# Designing an antibody Fv against a DUF3175 protein

The target is a DUF3175 domain-containing protein from Pseudomonadota, or possibly one domain of it.

Target sequence: MFSKDDPKEIARSLKRSAEQSKRRKGTPLQSAMSMLTFYVNRAGDNLSASRRKTLEQAKDELRALFDQG

The site is a helical surface presenting the target's L14, M35, F38, Y39 and R42, beside a basic loop running from K22 to K25. The binder is an antibody Fv with a heavy chain (HC) and a light chain (LC).

Starting design: VH: EVQLVESGGGLVQPGGSLRLSCAASGFTPDVGFTHWVRQAPGKGLEWVASIIAILYIIYYADSVKGRFTISADTSKNTAYLQMNSLRAEDTAVYYCARDDGPGDDPGDENISYWGQGTLVTVSS VL: DIQMTQSPSSLSASVGDRVTITCRASQSIDNYFAWYQQKPGKAPKLLIYSASNLYSGVPSRFSGSRSGTDFTLTISSLQPEDFATYYCQQMLGSNYTFGQGTKVEIK

Folding the sequences together gives this model.
């Protein structure tokens, strides 16, 4: 599976990016979830149904990663 | 140190193709908010395309849709712009640009890092 | 699509003058907005992000503000190195539109 098509890998990458960010002031989860939600919604019809499903699943994976750690 | 280096520009005939590259160094590989912005000689800035590589979400300007393809290889920290069916009005300096990671919300997005540009000339 | 209308297209001012450049969005964009400076032959340089936040290393004579869909870049005391073209950009819509630019010439 290509990493861009794996919701768990997407969530891991978002978590890592938010945790490493020097511009973030709030929690890493808030930053990562806000970014994912905003850009998925803004993309609208520019996303394939498959890509949208993957990114929506990544939201759940992201929450799970922060709950575990 | 943070650095963006564009390459792949040159002279091409109308209808031709070019592939531009934007190699990034000093960035975290996964924070791929990469933009292509062009500037025709003596003209203003025109946004061309963006890729949010971590999400693989892609946007194009209407003027290039169907002709240009943006992509990224996060393992190489490099973004690409494949330009097909080139026209005279595509003649410009092409800049790649990035921010340095996510903020608290998308309003904190900034395009703070810019390359020096690569010239594309489309002429008969 | 969100369009940005920038004014004036050009202006001439003296060193020490207060200079104001405006940009109007065709619809509400909240603070998803930036100002850039570009000198001839150089890449653009970020000045202001999120409408009013001064980017690191930018002189404090630069400031940005928003009133509704109107955005303003102010240079409180123009310096010789501020001779440049200034661009606004919206960052809410998927088309990341720039204004057409304002060329600032020093008398």

Numbering is sequential along each chain, and binder residues carry an HC or LC label. Each trial alters the incumbent, the best design so far, and is compared with it. All structures and outcomes here are predicted by computer, and none is measured.

## Trial 1

Q: What comes of D to N at HC position 30, with S to T at LC position 94?

A: The design ranks higher and becomes the incumbent. HC D30, in CDR-H1, forms a salt bridge with target R16, whereas the neutral amide finds no lasting partner. LC position 94 only grazes target R42 and N46 with either side chain, and HC F33 loses contact with target M35. These contacts do not explain the gain.

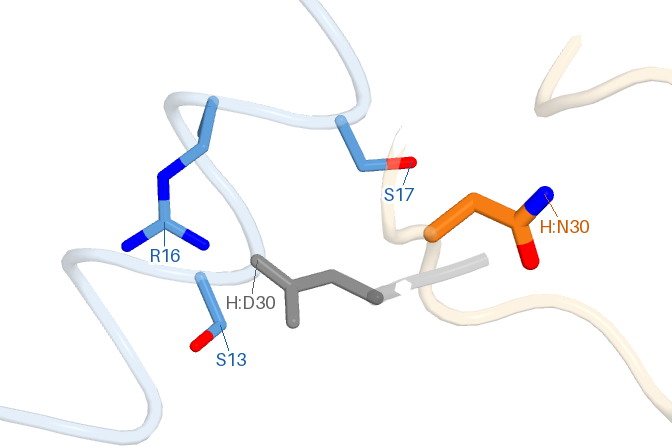
D to N at HC position 30, with the old side chain gray, the new one orange, and target S13, R16 and S17 blue. These views use one predicted model apiece and draw its polar contacts as dashes; the text goes by what most predictions agree on, which may be fewer bonds.

## Trial 2

Q: How does P to D at HC position 102 fare?

A: It is predicted to be beneficial and is kept. In CDR-H3, the proline rests against target S17, S21 and M35. The aspartate instead engages the basic loop, hydrogen bonding to target S21 and the backbone of K22 and R23, although HC G101 and HC D108 lose their backbone bonds to target R23. A short side chain that accepts hydrogen bonds probably suits this loop better than a rigid, nonpolar ring.

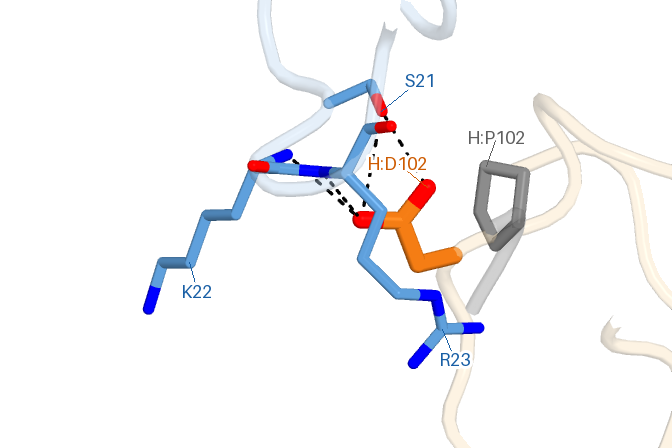
P to D at HC position 102 beside target S21, K22 and R23, with the old binder laid onto the new pose.

## Trial 3

Q: What about I to M at HC position 52, Y to Q at HC position 56 and Y to H at LC position 96?

A: This is a poorer predicted binder, so the incumbent stays. In CDR-H2, HC M52 still lies against target Y39, while HC position 56 trades target K4 for R51. LC H96 lacks the tyrosine's hydrogen bond to target R42. Nearby, HC L55 loses target Y39, and HC I57 loses target L47 and L55. Looser hydrophobic packing may be the cost, but no single change can be blamed.

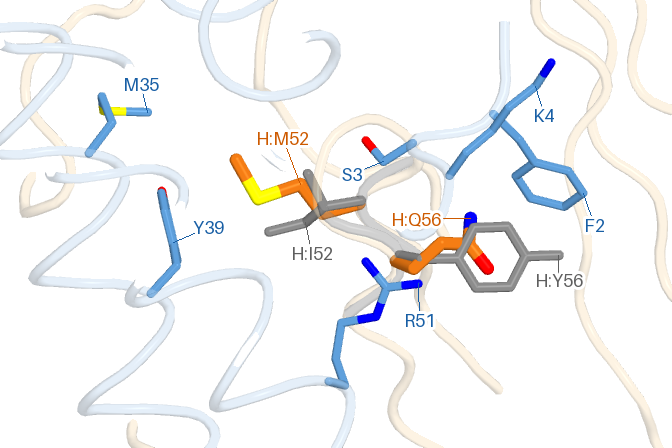
Y to Q at HC position 56 and I to M at HC position 52, with target K4, Y39 and R51.

## Trial 4

Q: What follows from N to D at HC position 30, D to N at HC position 108 and M to S at LC position 91?

A: The design ranks lower and is set aside. HC positions 30 and 108 lose their faint contacts with target S17 and R23, respectively, and LC position 91 keeps its backbone hydrogen bond to target R42. The harm may be indirect, since HC D102 stops bonding to the backbone of target K22 and R23.

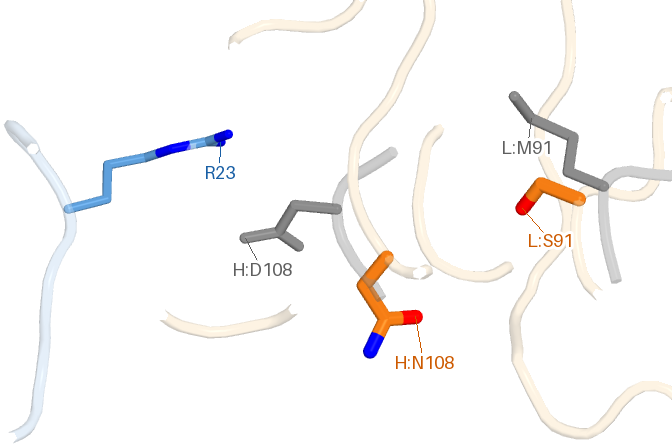
M to S at LC position 91 and D to N at HC position 108, with target R23.

## Trial 5

Q: How does the model judge Y to S at HC position 56, P to F at HC position 106 and L to I at LC position 92?

A: Together they rank far worse, and none is kept. HC S56 still meets target K4, and HC F106 adds target S34 and Y39 to the proline's contacts with M35 and F38. In CDR-L3, however, both LC position 92 and LC Y96 lose hydrogen bonds to target R42. The bulky ring or the branched isoleucine may displace that loop, so more packing at one position is no guarantee of a better design.

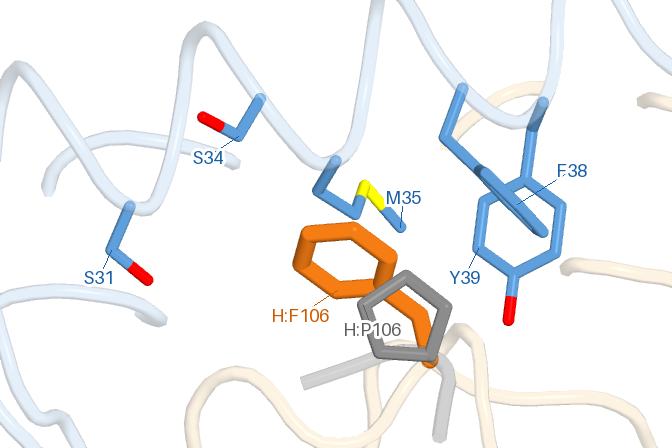
P to F at HC position 106, with target S34, M35, F38 and Y39.

## Trial 6

Q: What is the effect of Y to R at HC position 59 with D to Q at HC position 102?

A: By the model, this design is less likely to bind, and the incumbent stands. HC Y59 sits against target A43, while its replacement brings a positive charge close to target R42. The longer HC Q102 still reaches the target loop but lacks the aspartate's side-chain bond to S21. Charge repulsion and a poorer loop fit are both plausible causes, despite a new hydrogen bond from LC Y49 to target R23.

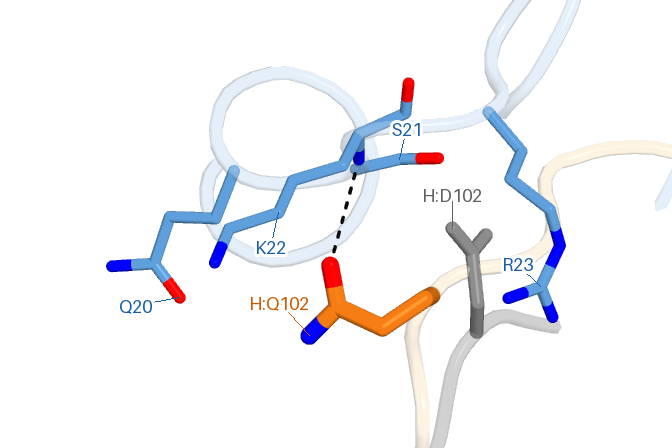
D to Q at HC position 102, with target Q20, S21, K22 and R23.

## Trial 7

Q: What does D to F at HC position 105 do?

A: It is predicted to be neutral and is not adopted. The aspartate hardly reaches target M35, whereas the phenyl ring packs against both M35 and Y39, natural partners for an aromatic group. HC D102 gains a salt bridge to target R23, but HC P106 loses target M35, so the gains and the loss may offset each other.

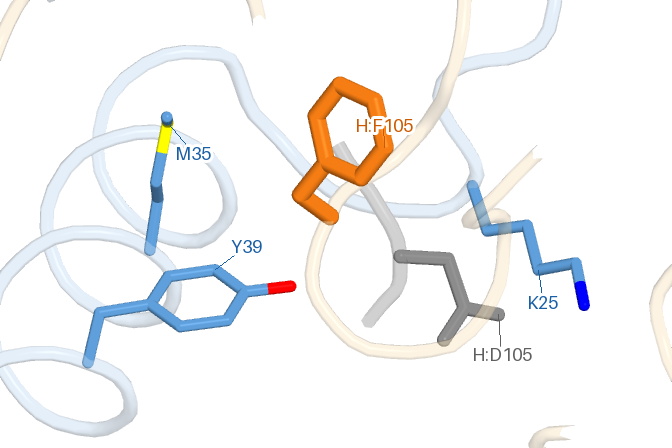
D to F at HC position 105, with target K25, M35 and Y39.

## Trial 8

Q: What happens with L to V at HC position 55, I to Y at HC position 58 and D to G at HC position 100?

A: The result is a much poorer predicted binder and is discarded. HC L55 nestles among target L14, L36, Y39 and L55. The shorter valine loses target L36 and a backbone hydrogen bond to target R51. HC G100 gives up the salt bridge to target R23, and HC position 58 has no stable contact either way. An underfilled hydrophobic patch is a likely contributor, though it is not tested alone.

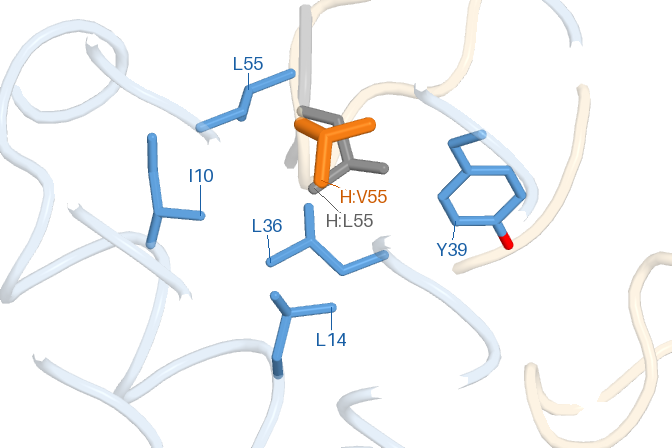
L to V at HC position 55, with target I10, L14, L36, Y39 and L55.

## Trial 9

Q: Where do D to S at HC position 108 and Y to D at LC position 32 leave the design?

A: It ranks about the same, and the incumbent remains. In CDR-L1, LC position 32 exchanges packing against target F38 for a salt bridge with target R42, while HC position 108 loses a marginal contact with target R23. Losses elsewhere, including the bond from LC Y96 to target R42, may cancel the value of the new charge pair.

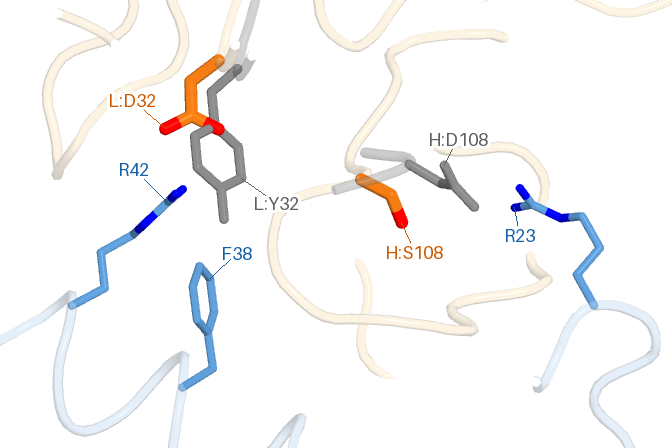
Y to D at LC position 32 and D to S at HC position 108, with target R23, F38 and R42.

## Trial 10

Q: How do I to V at HC position 57 and L to I at LC position 92 turn out?

A: The pair ranks far lower and is dropped. HC I57 fits against target Y39, L47 and L55, which valine, one carbon smaller, only skims. LC position 92 loses its backbone bond to target R42, as does HC L55 to target R51. Lost packing could explain the fall, but LC I92 also appears in the large drop of trial 5, so either change may be responsible.

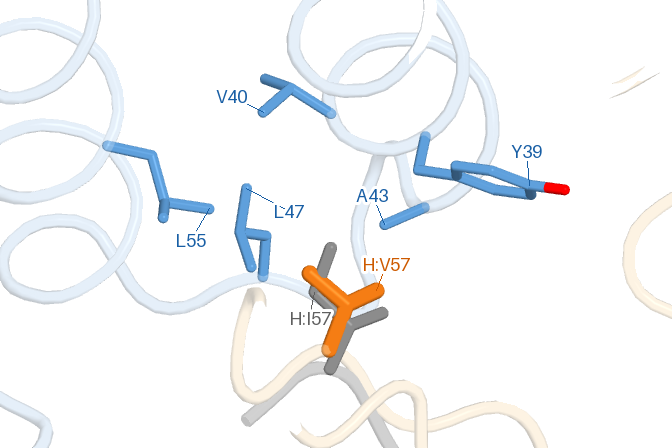
I to V at HC position 57, with target Y39, V40, A43, L47 and L55.

## Trial 11

Q: What comes of Y to S at LC position 96?

A: The ranking is essentially unchanged, and the tyrosine stays. Serine gives up the hydrogen bond to target R42 and makes no lasting contact in its place. That bond therefore seems dispensable, and its loss alone is unlikely to explain trials 3 and 5.

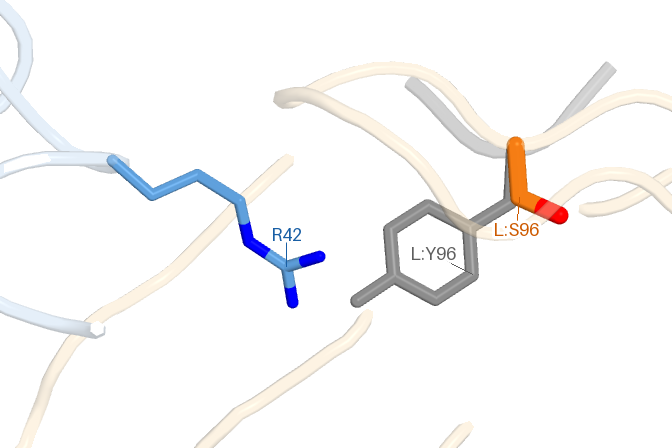
Y to S at LC position 96, with target R42.

## Trial 12

Q: How does D to N at HC position 105 compare?

A: It ranks about level with the incumbent and is not carried forward. The asparagine replaces a glancing contact with target M35 by a hydrogen bond to the backbone of target R23, and HC D102 gains a salt bridge to that arginine. With acid, amide and aromatic side chains ranking alike, this position appears tolerant.

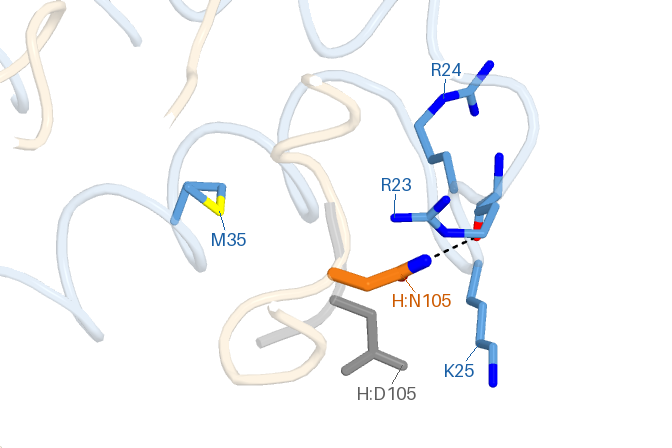
D to N at HC position 105, with target R23, R24, K25 and M35.

## Trial 13

Q: What about D to N at both HC positions 100 and 102?

A: The double change is predicted to be neutral, so both aspartates remain. HC N100 loses the salt bridge to target R23. HC N102 lets go of target K22 and R23 and bonds to target S17 and S21. Negative charge thus seems unnecessary here, and the gain in trial 2 may owe more to a short polar side chain or to removing proline.

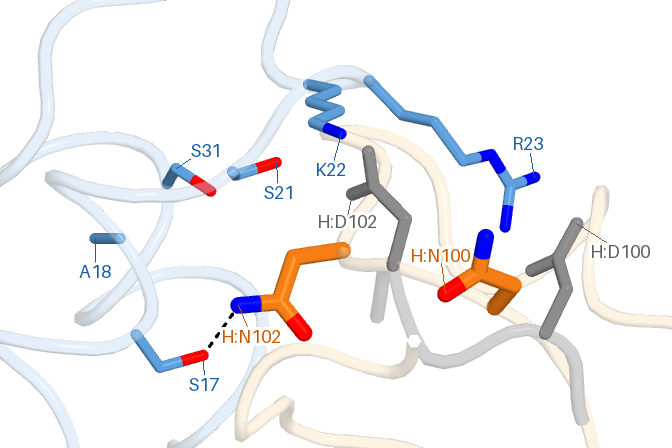
D to N at HC positions 100 and 102, with target S17, S21, K22 and R23.

## Trial 14

Q: What does I to W at HC position 57 do?

A: It is predicted to be strongly deleterious and is rejected. Isoleucine sits among target Y39, L47 and L55, but with tryptophan the model cannot place the binder reliably, so there are no new contacts to interpret. The large indole ring is presumably too bulky for this space.

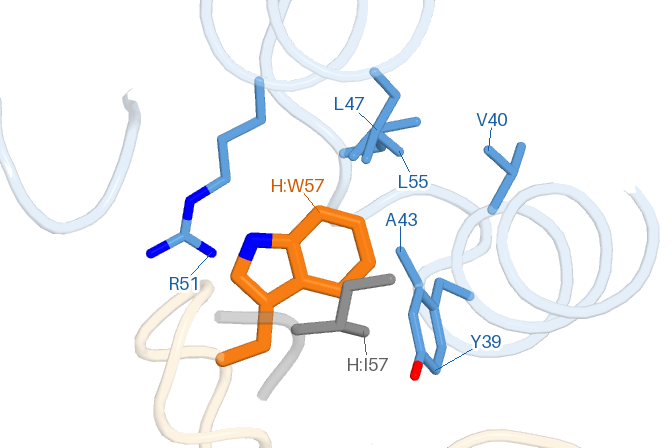
I to W at HC position 57, with target Y39, V40, A43, L47, R51 and L55.

## Trial 15

Q: What is the effect of E to D at HC position 109?

A: By the model, the design is about as likely to bind, and the incumbent holds. The glutamate forms a salt bridge with target R42, while the shorter aspartate hydrogen bonds to target Y39. One polar contact apparently substitutes for the other.

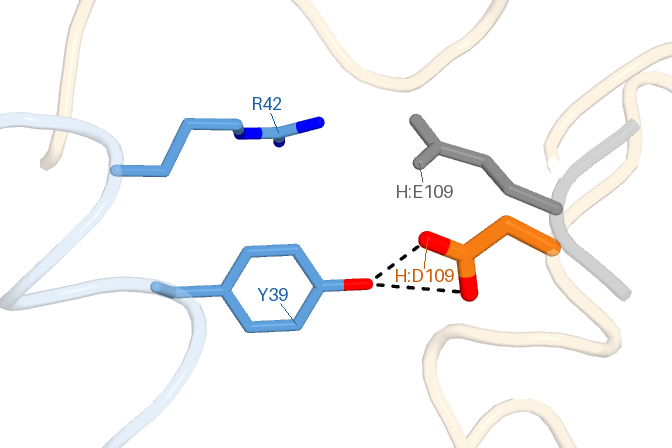
E to D at HC position 109, with target Y39 and R42.

## Trial 16

Q: What follows from F to T at HC position 33, I to L at HC position 54 and D to F at HC position 105?

A: This is a better predicted binder, and all three changes are kept. HC T33 largely gives up the phenylalanine's contacts with target Y39 and R42. HC L54 retains target S13 and adds target F2. HC F105 covers target M35 and Y39, where the aspartate only brushes M35. Because that change is neutral alone in trial 7, the gain probably depends on one or both of the others. One possibility is that removing a ring beside target Y39 makes room for another.

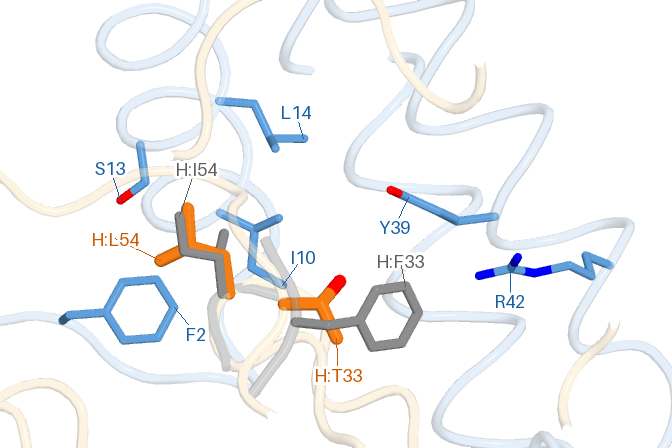
I to L at HC position 54 and F to T at HC position 33, with target F2, S13, Y39 and R42.

## The best design

The design from trial 16 is the best overall. It ranks far higher than the start, and its interface is predicted with confidence. It carries HC N30, HC T33, HC L54, HC D102, HC F105 and LC T94.

Final design: VH: EVQLVESGGGLVQPGGSLRLSCAASGFTPNVGTTHWVRQAPGKGLEWVASIIALLYIIYYADSVKGRFTISADTSKNTAYLQMNSLRAEDTAVYYCARDDGDGDFPGDENISYWGQGTLVTVSS VL: DIQMTQSPSSLSASVGDRVTITCRASQSIDNYFAWYQQKPGKAPKLLIYSASNLYSGVPSRFSGSRSGTDFTLTISSLQPEDFATYYCQQMLGTNYTFGQGTKVEIK

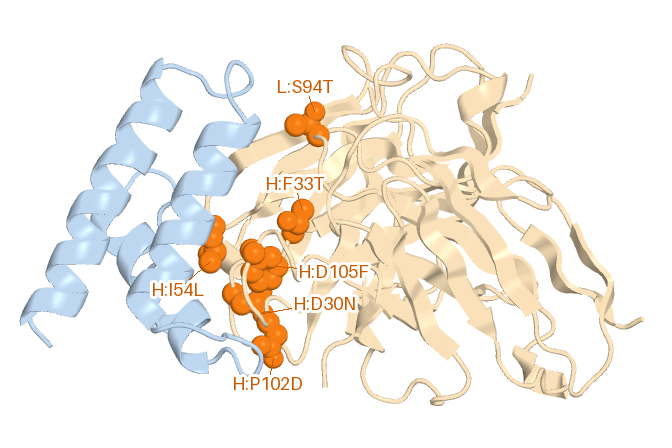
The whole final complex, with the target pale blue, the binder pale orange, and side chains that differ from the start as orange spheres.

## What this target wants

The predictions favor closely fitted aliphatic side chains in CDR-H2: leucine at HC position 55 and isoleucine at HC position 57, against the patch formed by target L14, L36, Y39, L47 and L55. Tryptophan at HC position 57 ranks far worse, as do combinations with valine at either position. Around that core, HC T33, HC L54 and HC F105 are favored as a set.

At the target's basic loop, the model prefers a short hydrogen-bonding side chain at HC position 102, without clearly requiring a charge. Around target R42, the best design keeps backbone bonds from LC M91 and LC L92, while LC position 96 and HC position 109 tolerate the single changes tried. On the less certain evidence of combined changes, the predictions favor avoiding isoleucine at LC position 92 and a positive charge at HC position 59, next to target R42.